A protein surface that mixes positive and negative charges poses an awkward chemical problem, because a side chain that attracts one residue may repel its neighbour. This site on the RNase III domain of Ribonuclease 3 from Nitrosomonas europaea is such a surface, with arginines and glutamates interspersed among histidines, serines and glycines. The binder is an antibody Fv, made of a VH and a VL chain.

Target sequence: YAVFLQKLGYTFKQPDLLREALTHRSLGFPNNERFEFLGDSVLNCAVSTLLFKRFPSLPEGDLTRLRANFVNQQALHRLASALGIGELILLGEGERKSGGHHRPSILANAVEAIIGAIYLESG

Starting design: VH: QVQLVQSGAEVKKPGASVKVSCKASGYDFIGDLMNWVRQAPGQGLEWMGEIYPEDGHAYYDEKFQGRVTMTRDTSISTAYMELSRLRSDDTAVYYCAREEDTPDGALDYWGQGTTVTVSS VL: DIQMTQSPSFLSASVGDRVTITCRASQSISSYLAWYQQKPEKAPKRLIYKASNLDSGVPSRFSGSGSGTEFTLTISSLQPEDFATYYCQQDQKKPRTFGQGTKLEIK

In silico complex, binder last:
């Protein structure tokens, strides 16, 4: 946790939010699916805002393609790997045995879930 | 278009091994999981296991643990399933099936099946 | 492991009939259920994923519903090409498990 929290640059006041954001659906309910839903919206909004301000001359189609490069599964998986999320993710026994802690979709969704949890706590 | 083409039918004796191949095309082979499912004559579908071609990590149903090995060759987009110490009740059609690496990733594309007959 | 139980195991029906196949899970699988159609000597074909989403190219007479432990596949007006065996499969936990199948035959 300590190394992860240092890399993340955000300290949760409610540690249970981070734990839920790291809980894959293979453990049942509660899990990170609702946090992922929220975090997907927050991430797209934040990236769209930055691109809108940074590239005032780009048309909407180009902005949409550029946003996709920042929020796609491959990009989020790279971020998850840099943050060491695979070591922290909570998986059901079968999912972990199948290598789920390295799975791009699982790790990318966890990034979005963490973003959602941060948003719930800080606004 | 996604396509999975499997190797041809095999006839084996009890105690032998069989290795079935599944050549994939039309998608990013290393990015999605490959599952193996078998079906004995007149019976239902039986999940055997999966492999993630990117890293080669495989996971097997406990019924086959110790007898099954799943591998791949990413240079030719081909997955393999090898079943050893064959018994007559291993007579079945063996399918490969893709699982897209997404939350919606049930087995969406299937190979044509490979019939393996084990008889003495 | 999550057991999947289908009912009925066998169904005889006529063209134009409405048929319903049920699938029950031994524990909650949320909505992580798929339905497959298999014709004789052919590979299974996915019809429905995540309980209710129709695959591309699947006729609208097929529909899926349910969540938790109880799921239904409905064919609203049976066509000659729908006579096949149908399987449910849970995708909540590994190992993946299938129902035992429902064979749908023409009357």
């Amino acid at each position: 946790y300590a190394v992860f929290l240092q890399k993340l640059g955000y300290t949760f006041k409610q540690p249970d939010l981070l734990r839920e954001a790291l809980t894959h659906r293979s453990l049942g309910f509660p899990n990170n699916e609702r946090f992922e839903f929220l975090g997907d919206s927050v991430l797209n909004c934040a990236v769209s805002t930055l691109l809108f301000k940074r590239f005032p001359s780009l048309p909407e189609g180009d902005l949409t393609r550029l946003r996709a490069n920042f929020v796609n599964q491959q990009a989020l998986h790279r971020l998850a790997s840099a943050l060491g999320i695979g070591e922290l993710i909570l998986l059901g026994e079968g999912e972990r045995k199948s290598g789920g802690h390295h799975r791009p979709s699982i790790l990318a969704n966890a990034v979005e879930a963490i973003i959602g949890a941060i948003y719930l706590e800080s606004g | 278009q996604v396509q999975l083409v499997q190797s041809g039918a095999e006839v084996k004796k009890p105690g032998a091994s069989v290795k079935v191949s599944c050549k994939a095309s039309g998608y990013d082979f290393i990015g999605d999981l490959m599952n193996w499912v078998r079906q004995a004559p007149g019976q239902g579908l039986e999940w055997m296991g999966e492999i993630y071609p990117e890293d080669g990590h495989a996971y097997y149903d406990e019924k086959f643990q110790g007898r099954v090995t799943m591998t791949r060759d990413t240079s030719i987009s081909t997955a393999y399933m090898e079943l050893s110490r064959l018994r007559s009740d291993d007579t079945a059609v063996y399918y490969c099936a893709r699982e897209e690496d997404t939350p919606d990733g049930a087995l969406d594309y299937w190979g044509q099946g490979t019939t393996v007959t084990v008889s003495s | 492991d999550i057991q999947m139980t289908q009912s009925p195991s066998f169904l005889s029906a006529s063209v134009g009939d409405r048929v319903t196949i049920t699938c029950r899970a031994s524990q909650s699988i949320s909505s992580y259920l798929a339905w497959y159609q298999q014709k004789p000597e052919k590979a299974p074909k996915r019809l429905i994923y995540k309980a209710s989403n129709l695959d591309s190219g699947v006729p609208s007479r097929f529909s899926g519903s349910g969540s938790g432990t109880e799921f239904t596949l409905t064919i609203s007006s049976l066509q000659p090409e729908d006579f096949a065996t149908y399987y449910c499969q849970q995708d909540q936990k590994k190992p993946r498990t299938f129902g035992q199948g429902t064979k749908l035959e023409i009357k």

All structures and binding outcomes here come from computation, and none has been measured. Numbering runs sequentially along each chain rather than following an antibody scheme. Binder residues carry the label VH or VL, and unlabelled residues belong to the target. Each mutant is made from and compared with the working design, the best one so far.

The first mutant changes Y to S at position 59 of VH, in CDR-H2, where the tyrosine rests against K97 and S98. Under this substitution, interaction with the target is predicted to be strongly disfavoured. The antibody can no longer be placed reliably, so the serine's contacts are unknown. A side chain this small probably cannot replace the broad surface of the ring. The tyrosine stays.

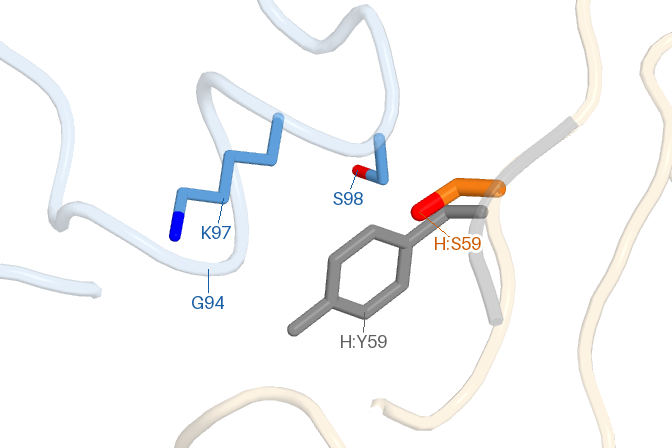
Y to S at VH position 59, with the old side chain in gray, the new one in orange, and target residues G94, K97 and S98 in blue. Here and below, any dashes link polar atoms that lie close in one sampled model; a bond that most other predictions lack is treated as absent in the text.

The next mutant pairs D to Q at position 101 of VH with K to V at position 94 of VL. The CDR-H3 aspartate touches R103 and hydrogen bonds to S105, while the CDR-L3 lysine lies along G94, forms a salt bridge with E95 and hydrogen bonds to S98. Introduced into the working design, the pair produces a large loss in predicted binding and is discarded. No trustworthy complex emerges. Both substitutions remove a charge that complements the target, and either could be responsible.

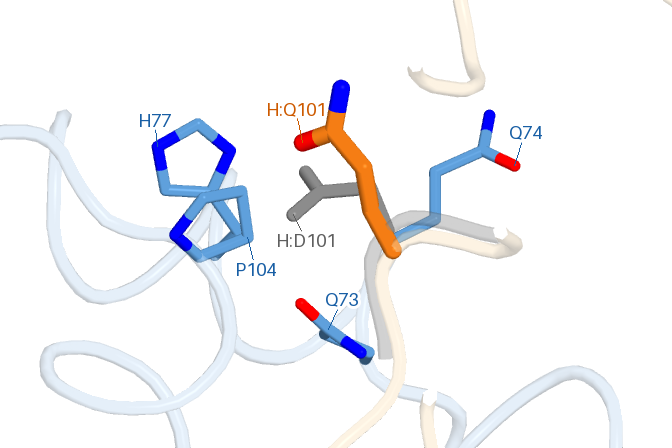
D to Q at VH position 101, with the old binder overlaid on the new pose near target Q73, Q74, H77 and P104.

Now consider Q to S at position 92 of VL, where the glutamine hydrogen bonds to the backbone of R25. If you make this substitution, computed binding goes down, so the glutamine remains. Serine only grazes R25 and S26, apparently too short to keep the bond. VH D101 also loses part of its hold on S105, and new hydrogen bonds elsewhere do not seem to compensate.

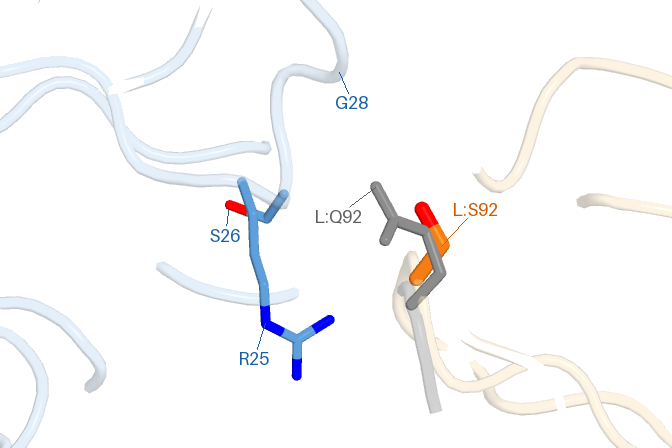
Q to S at VL position 92, beside target R25, S26 and G28.

Two VH substitutions follow, H to D at position 57 and P to D at position 103. The histidine bonds to the K97 backbone and touches S98, while the proline, in CDR-H3, merely brushes R25 and N109. For this mutant, binding is predicted to improve, and it becomes the working design. VH D103 hydrogen bonds to H24 and engages R25 through both a salt bridge and its own backbone, although it sits near the like charge of E95. VH D57 gives up the K97 bond and lies against S98 and G99, and VH E50 gains a hydrogen bond to S98. Placing a carboxylate beside R25 is the likeliest benefit, but the two substitutions are not tested separately.

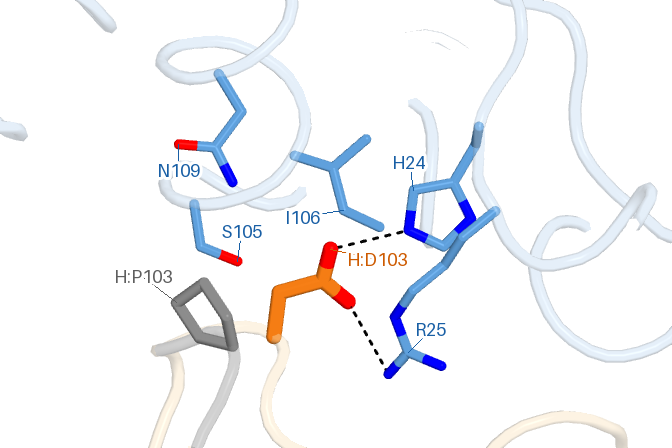
P to D at VH position 103, among target H24, R25, S105, I106 and N109.

Another VH pair is G to Y at position 31 and D to K at position 55. The CDR-H1 glycine has no lasting contact, and the CDR-H2 aspartate hydrogen bonds to H102. Following these substitutions, the antibody is expected to bind more strongly, and both are carried forward. VH Y31 leans on P104 and VH K55 on H102. Nearby, VH Y52 gains a bond to the H102 backbone and VH E99 a salt bridge with R103. Fuller coverage of this stretch plausibly explains the gain, though neither substitution can take sole credit.

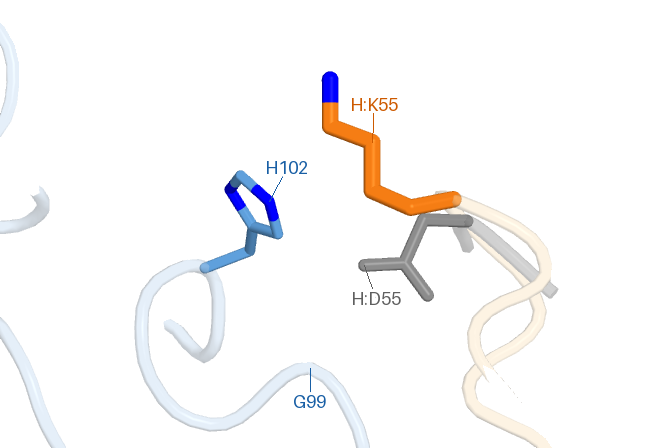
D to K at VH position 55, beside target G99 and H102.

The next mutant changes K to R at position 94 of VL, where the lysine touches G94, pairs with E95 and bonds to S98. Under this substitution, the modelled interaction is slightly favoured, and arginine joins the working design. It keeps the G94 contact and the E95 salt bridge, remains near the positive R103, and lacks the S98 bond. These contacts do not explain the small gain.

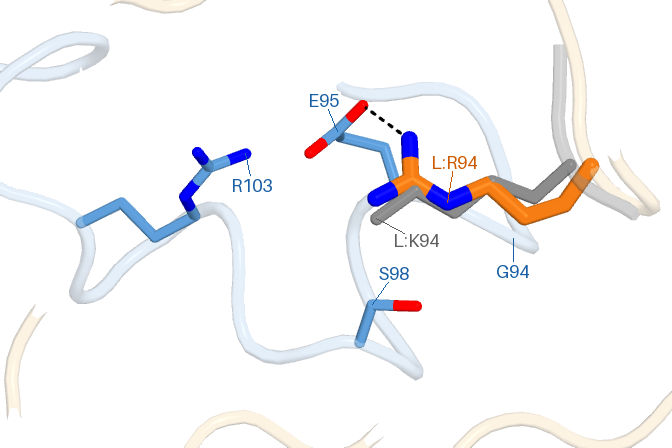
K to R at VL position 94, with target G94, E95, S98 and R103.

Two VH reversions come next, Y to G at position 31 and D to H at position 57. The tyrosine covers P104, and the aspartate touches S98 and G99. Introduced together, they produce a loss in predicted binding and are not kept. Glycine leaves P104 uncovered, histidine touches S98, G99 and H102, and VH Y52 loses its bond to the H102 backbone. Aromatic rings sit well against proline, so the missing tyrosine is a reasonable suspect, although the histidine may contribute.

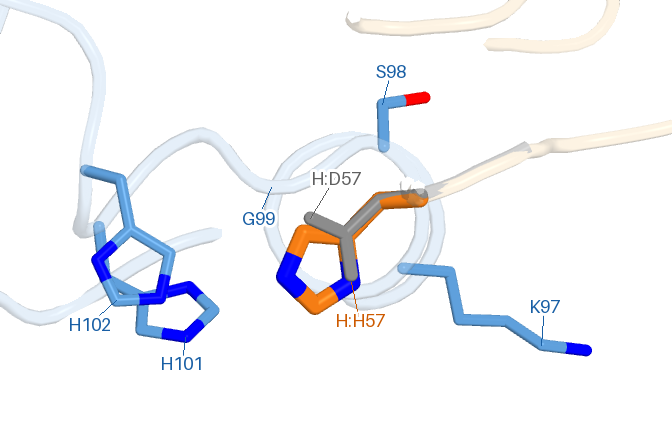
D to H at VH position 57, near target K97, S98, G99, H101 and H102.

Also in VH, consider Y to K at position 31 with D to R at position 101. The tyrosine meets P104, while the aspartate by now hydrogen bonds to Q73 and S105 and forms a salt bridge with R103. If you make both substitutions, computed binding goes down sharply, and the working design stands. The model settles on no dependable arrangement. A long, positive side chain facing R103 would presumably turn attraction into repulsion, and losing the ring may add to the cost.

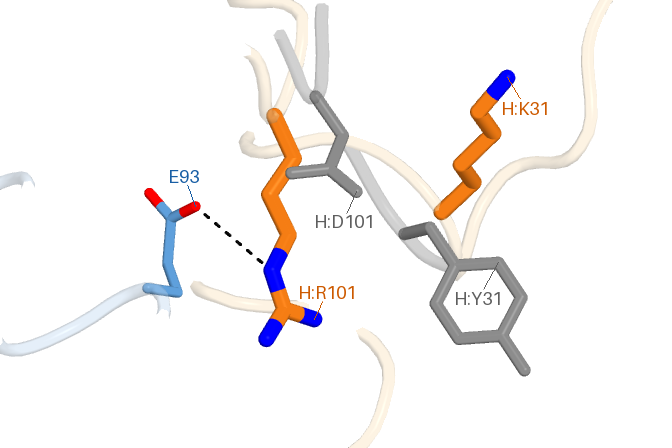
D to R at VH position 101 and Y to K at VH position 31, with the old binder overlaid on the new pose and target E93 drawn.

The following mutant combines A to T at position 58 of VH with R to K at position 94 of VL. The alanine skims K97, and the arginine contacts G94 and E95. For this mutant, binding is predicted to deteriorate, so neither substitution is adopted. Threonine makes only glancing contact with K97 and S98. Lysine keeps the E95 salt bridge and regains the S98 bond but fits less closely against E95, while VL R96 comes near the like charge of R103. Either shift might matter, and the threonine's share is unknown.

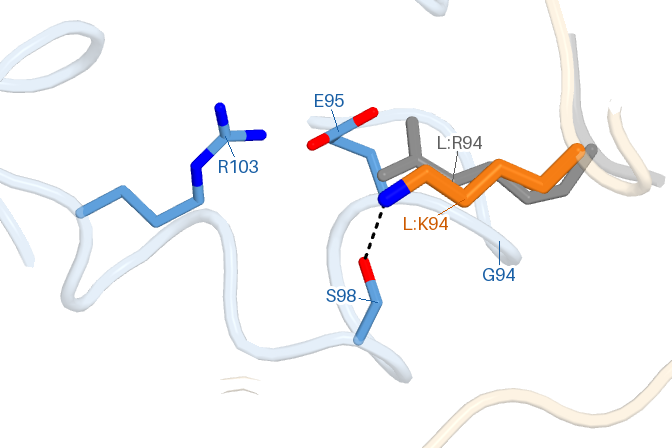
R to K at VL position 94, with target G94, E95, S98 and R103.

Next, VH receives D to H at position 57 and D to K at position 103. The former aspartate touches S98 and G99, and the latter engages H24, R25 and I106. Following these substitutions, the antibody is expected to bind more weakly, and both aspartates stay. Histidine preserves the contacts at its position, whereas lysine leaves the old partners for a salt bridge with E36. The new ion pair seems a poor exchange for the network around H24 and R25.

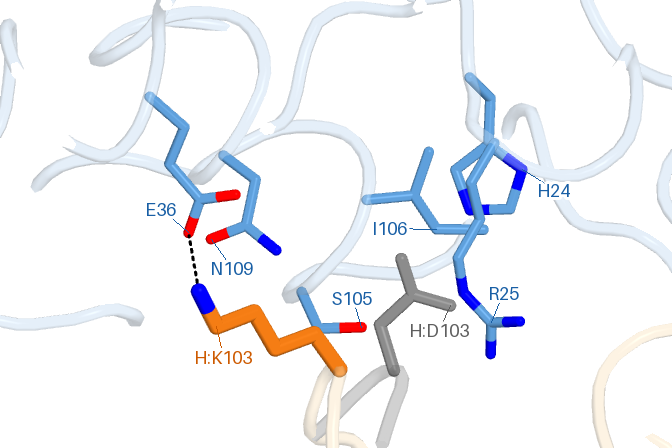
D to K at VH position 103, among target H24, R25, E36 and I106.

D to K at position 103 of VH appears again, now with D to W at position 91 of VL. Both aspartates form salt bridges with R25 and also bond to it through their backbones. Under this pair, interaction is predicted to be heavily disfavoured, and the mutant is set aside. Lysine again pairs with E36, tryptophan scarcely reaches R25, and VH Y52 loses contacts at H102 and R103. Stripping R25 of its acidic partners on both chains probably explains the size of the loss, though tryptophan's bulk may also count.

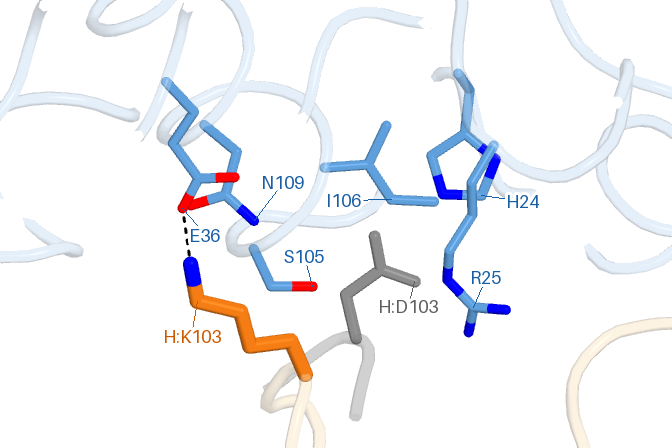
D to K at VH position 103, shown with target H24, R25, E36, S105, I106 and N109.

In CDR-H2, the next mutant changes E to T at position 50 and Y to N at position 59 of VH. The glutamate hydrogen bonds to S98, and the tyrosine now lies across G94 and K97. Introduced into the working design, these produce a loss in modelled binding and are dropped. Threonine hardly reaches S98, asparagine touches K97 and S98 but not G94, and bonds to H102 and Q73 disappear as others form. Shorter side chains appear to cover this helix less well, consistent with the earlier serine at VH position 59.

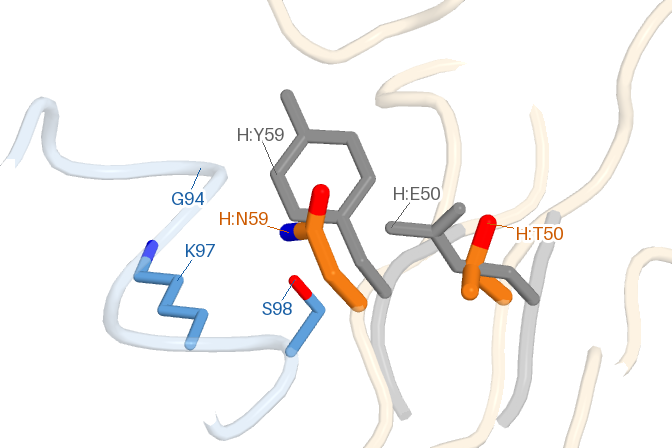
Y to N at VH position 59 and E to T at VH position 50, beside target G94, K97 and S98.

In CDR-L1, take S to K at position 31 of VL, where the serine has no regular partner on the target. If you make this substitution, predicted binding stays about level, and the serine is retained. Lysine only just reaches E33, probably too loosely for the opposite charges to help.

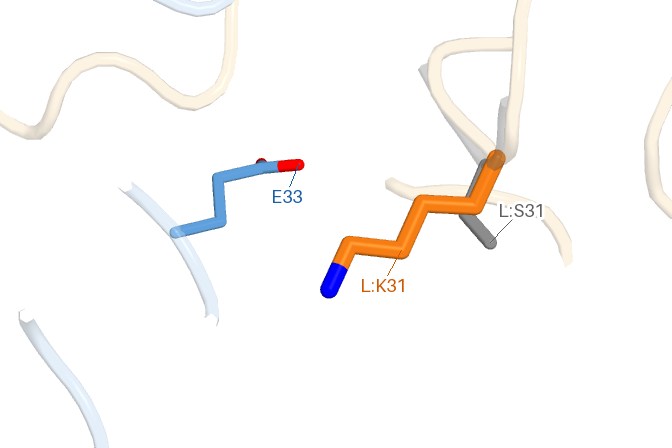
S to K at VL position 31, near target E33.

Another mutant changes R to K at position 96 of VL, a CDR-L3 residue without persistent target contact. For this mutant, binding is expected to remain essentially unchanged, so the arginine stays. Lysine does not engage the target either, and despite some shifts among neighbours, the position seems to tolerate either positive side chain.

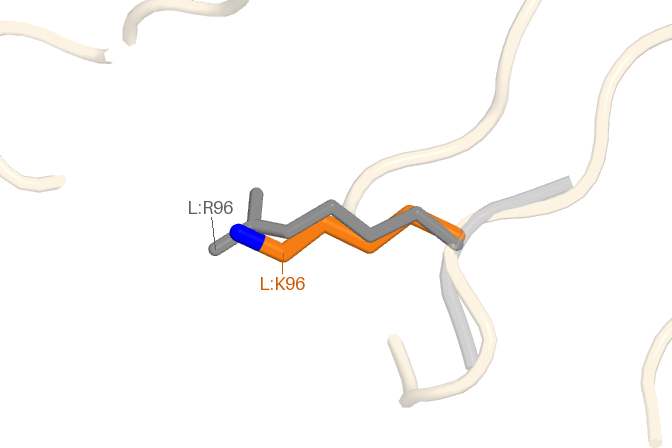
R to K at VL position 96, with no target residue close enough to draw.

Now combine D to N at position 57 of VH with R to K at position 94 of VL. The aspartate touches S98 and G99, and the arginine G94 and E95. Following these substitutions, the antibody is predicted to bind about as strongly as before, and the working design is unchanged. Both new residues preserve those contacts, and lysine adds its S98 bond. Unless opposing effects cancel, this suggests that VH position 57 needs no charge and that arginine's advantage at VL position 94 is small.

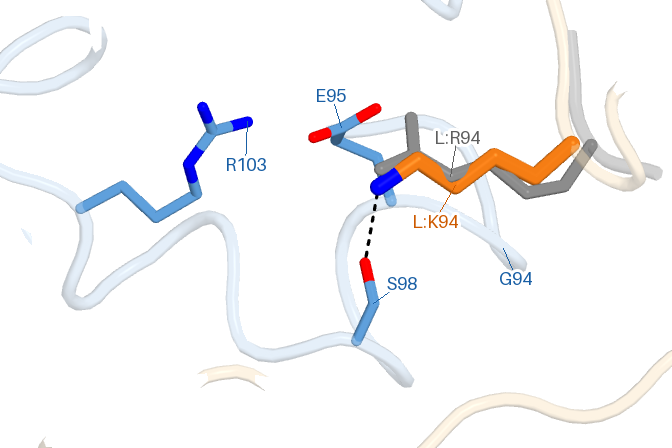
R to K at VL position 94, beside target G94, E95, S98 and R103.

The best design overall therefore carries G to Y at position 31, D to K at position 55, H to D at position 57 and P to D at position 103 in VH, plus K to R at position 94 in VL. Its predicted binding is far better than the starting design's, and its interface is modelled with confidence.

Final design: VH: QVQLVQSGAEVKKPGASVKVSCKASGYDFIYDLMNWVRQAPGQGLEWMGEIYPEKGDAYYDEKFQGRVTMTRDTSISTAYMELSRLRSDDTAVYYCAREEDTDDGALDYWGQGTTVTVSS VL: DIQMTQSPSFLSASVGDRVTITCRASQSISSYLAWYQQKPEKAPKRLIYKASNLDSGVPSRFSGSGSGTEFTLTISSLQPEDFATYYCQQDQKRPRTFGQGTKLEIK

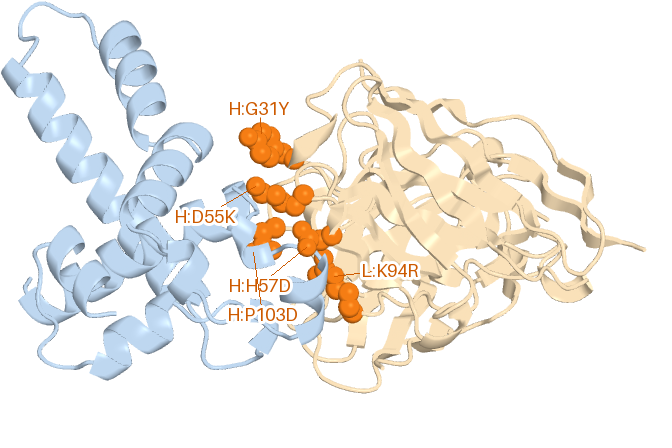
The whole final complex, with the target in pale blue, the binder in pale orange and side chains that differ from the start as orange spheres.

Against this target, the predictions favour acidic side chains facing the arginines: VH D103 and VL D91 at R25, and VH D101 at R103, where it also bonds to Q73 and S105. VL Q92 supplies the reach to bond with the R25 backbone, and VL Y32, never varied, contacts R25 and E33. Opposite E95, they favour a positive residue at VL position 94, with arginine slightly ahead of lysine.

Around these charges, the preferred designs cover the stretch from G94 to P104 with large side chains: VH Y59 on G94 and K97, VH E50 at S98, VH Y52 and VH K55 at H102, and VH Y31 on P104. VH position 57 appears to accept aspartate or asparagine, and lysine at VL position 31 or 96 offers no predicted gain. Although much of the evidence comes from paired substitutions, the predictions argue against removing or reversing the negative charges near R25 and R103, and against shortening VH Y59 or VL Q92.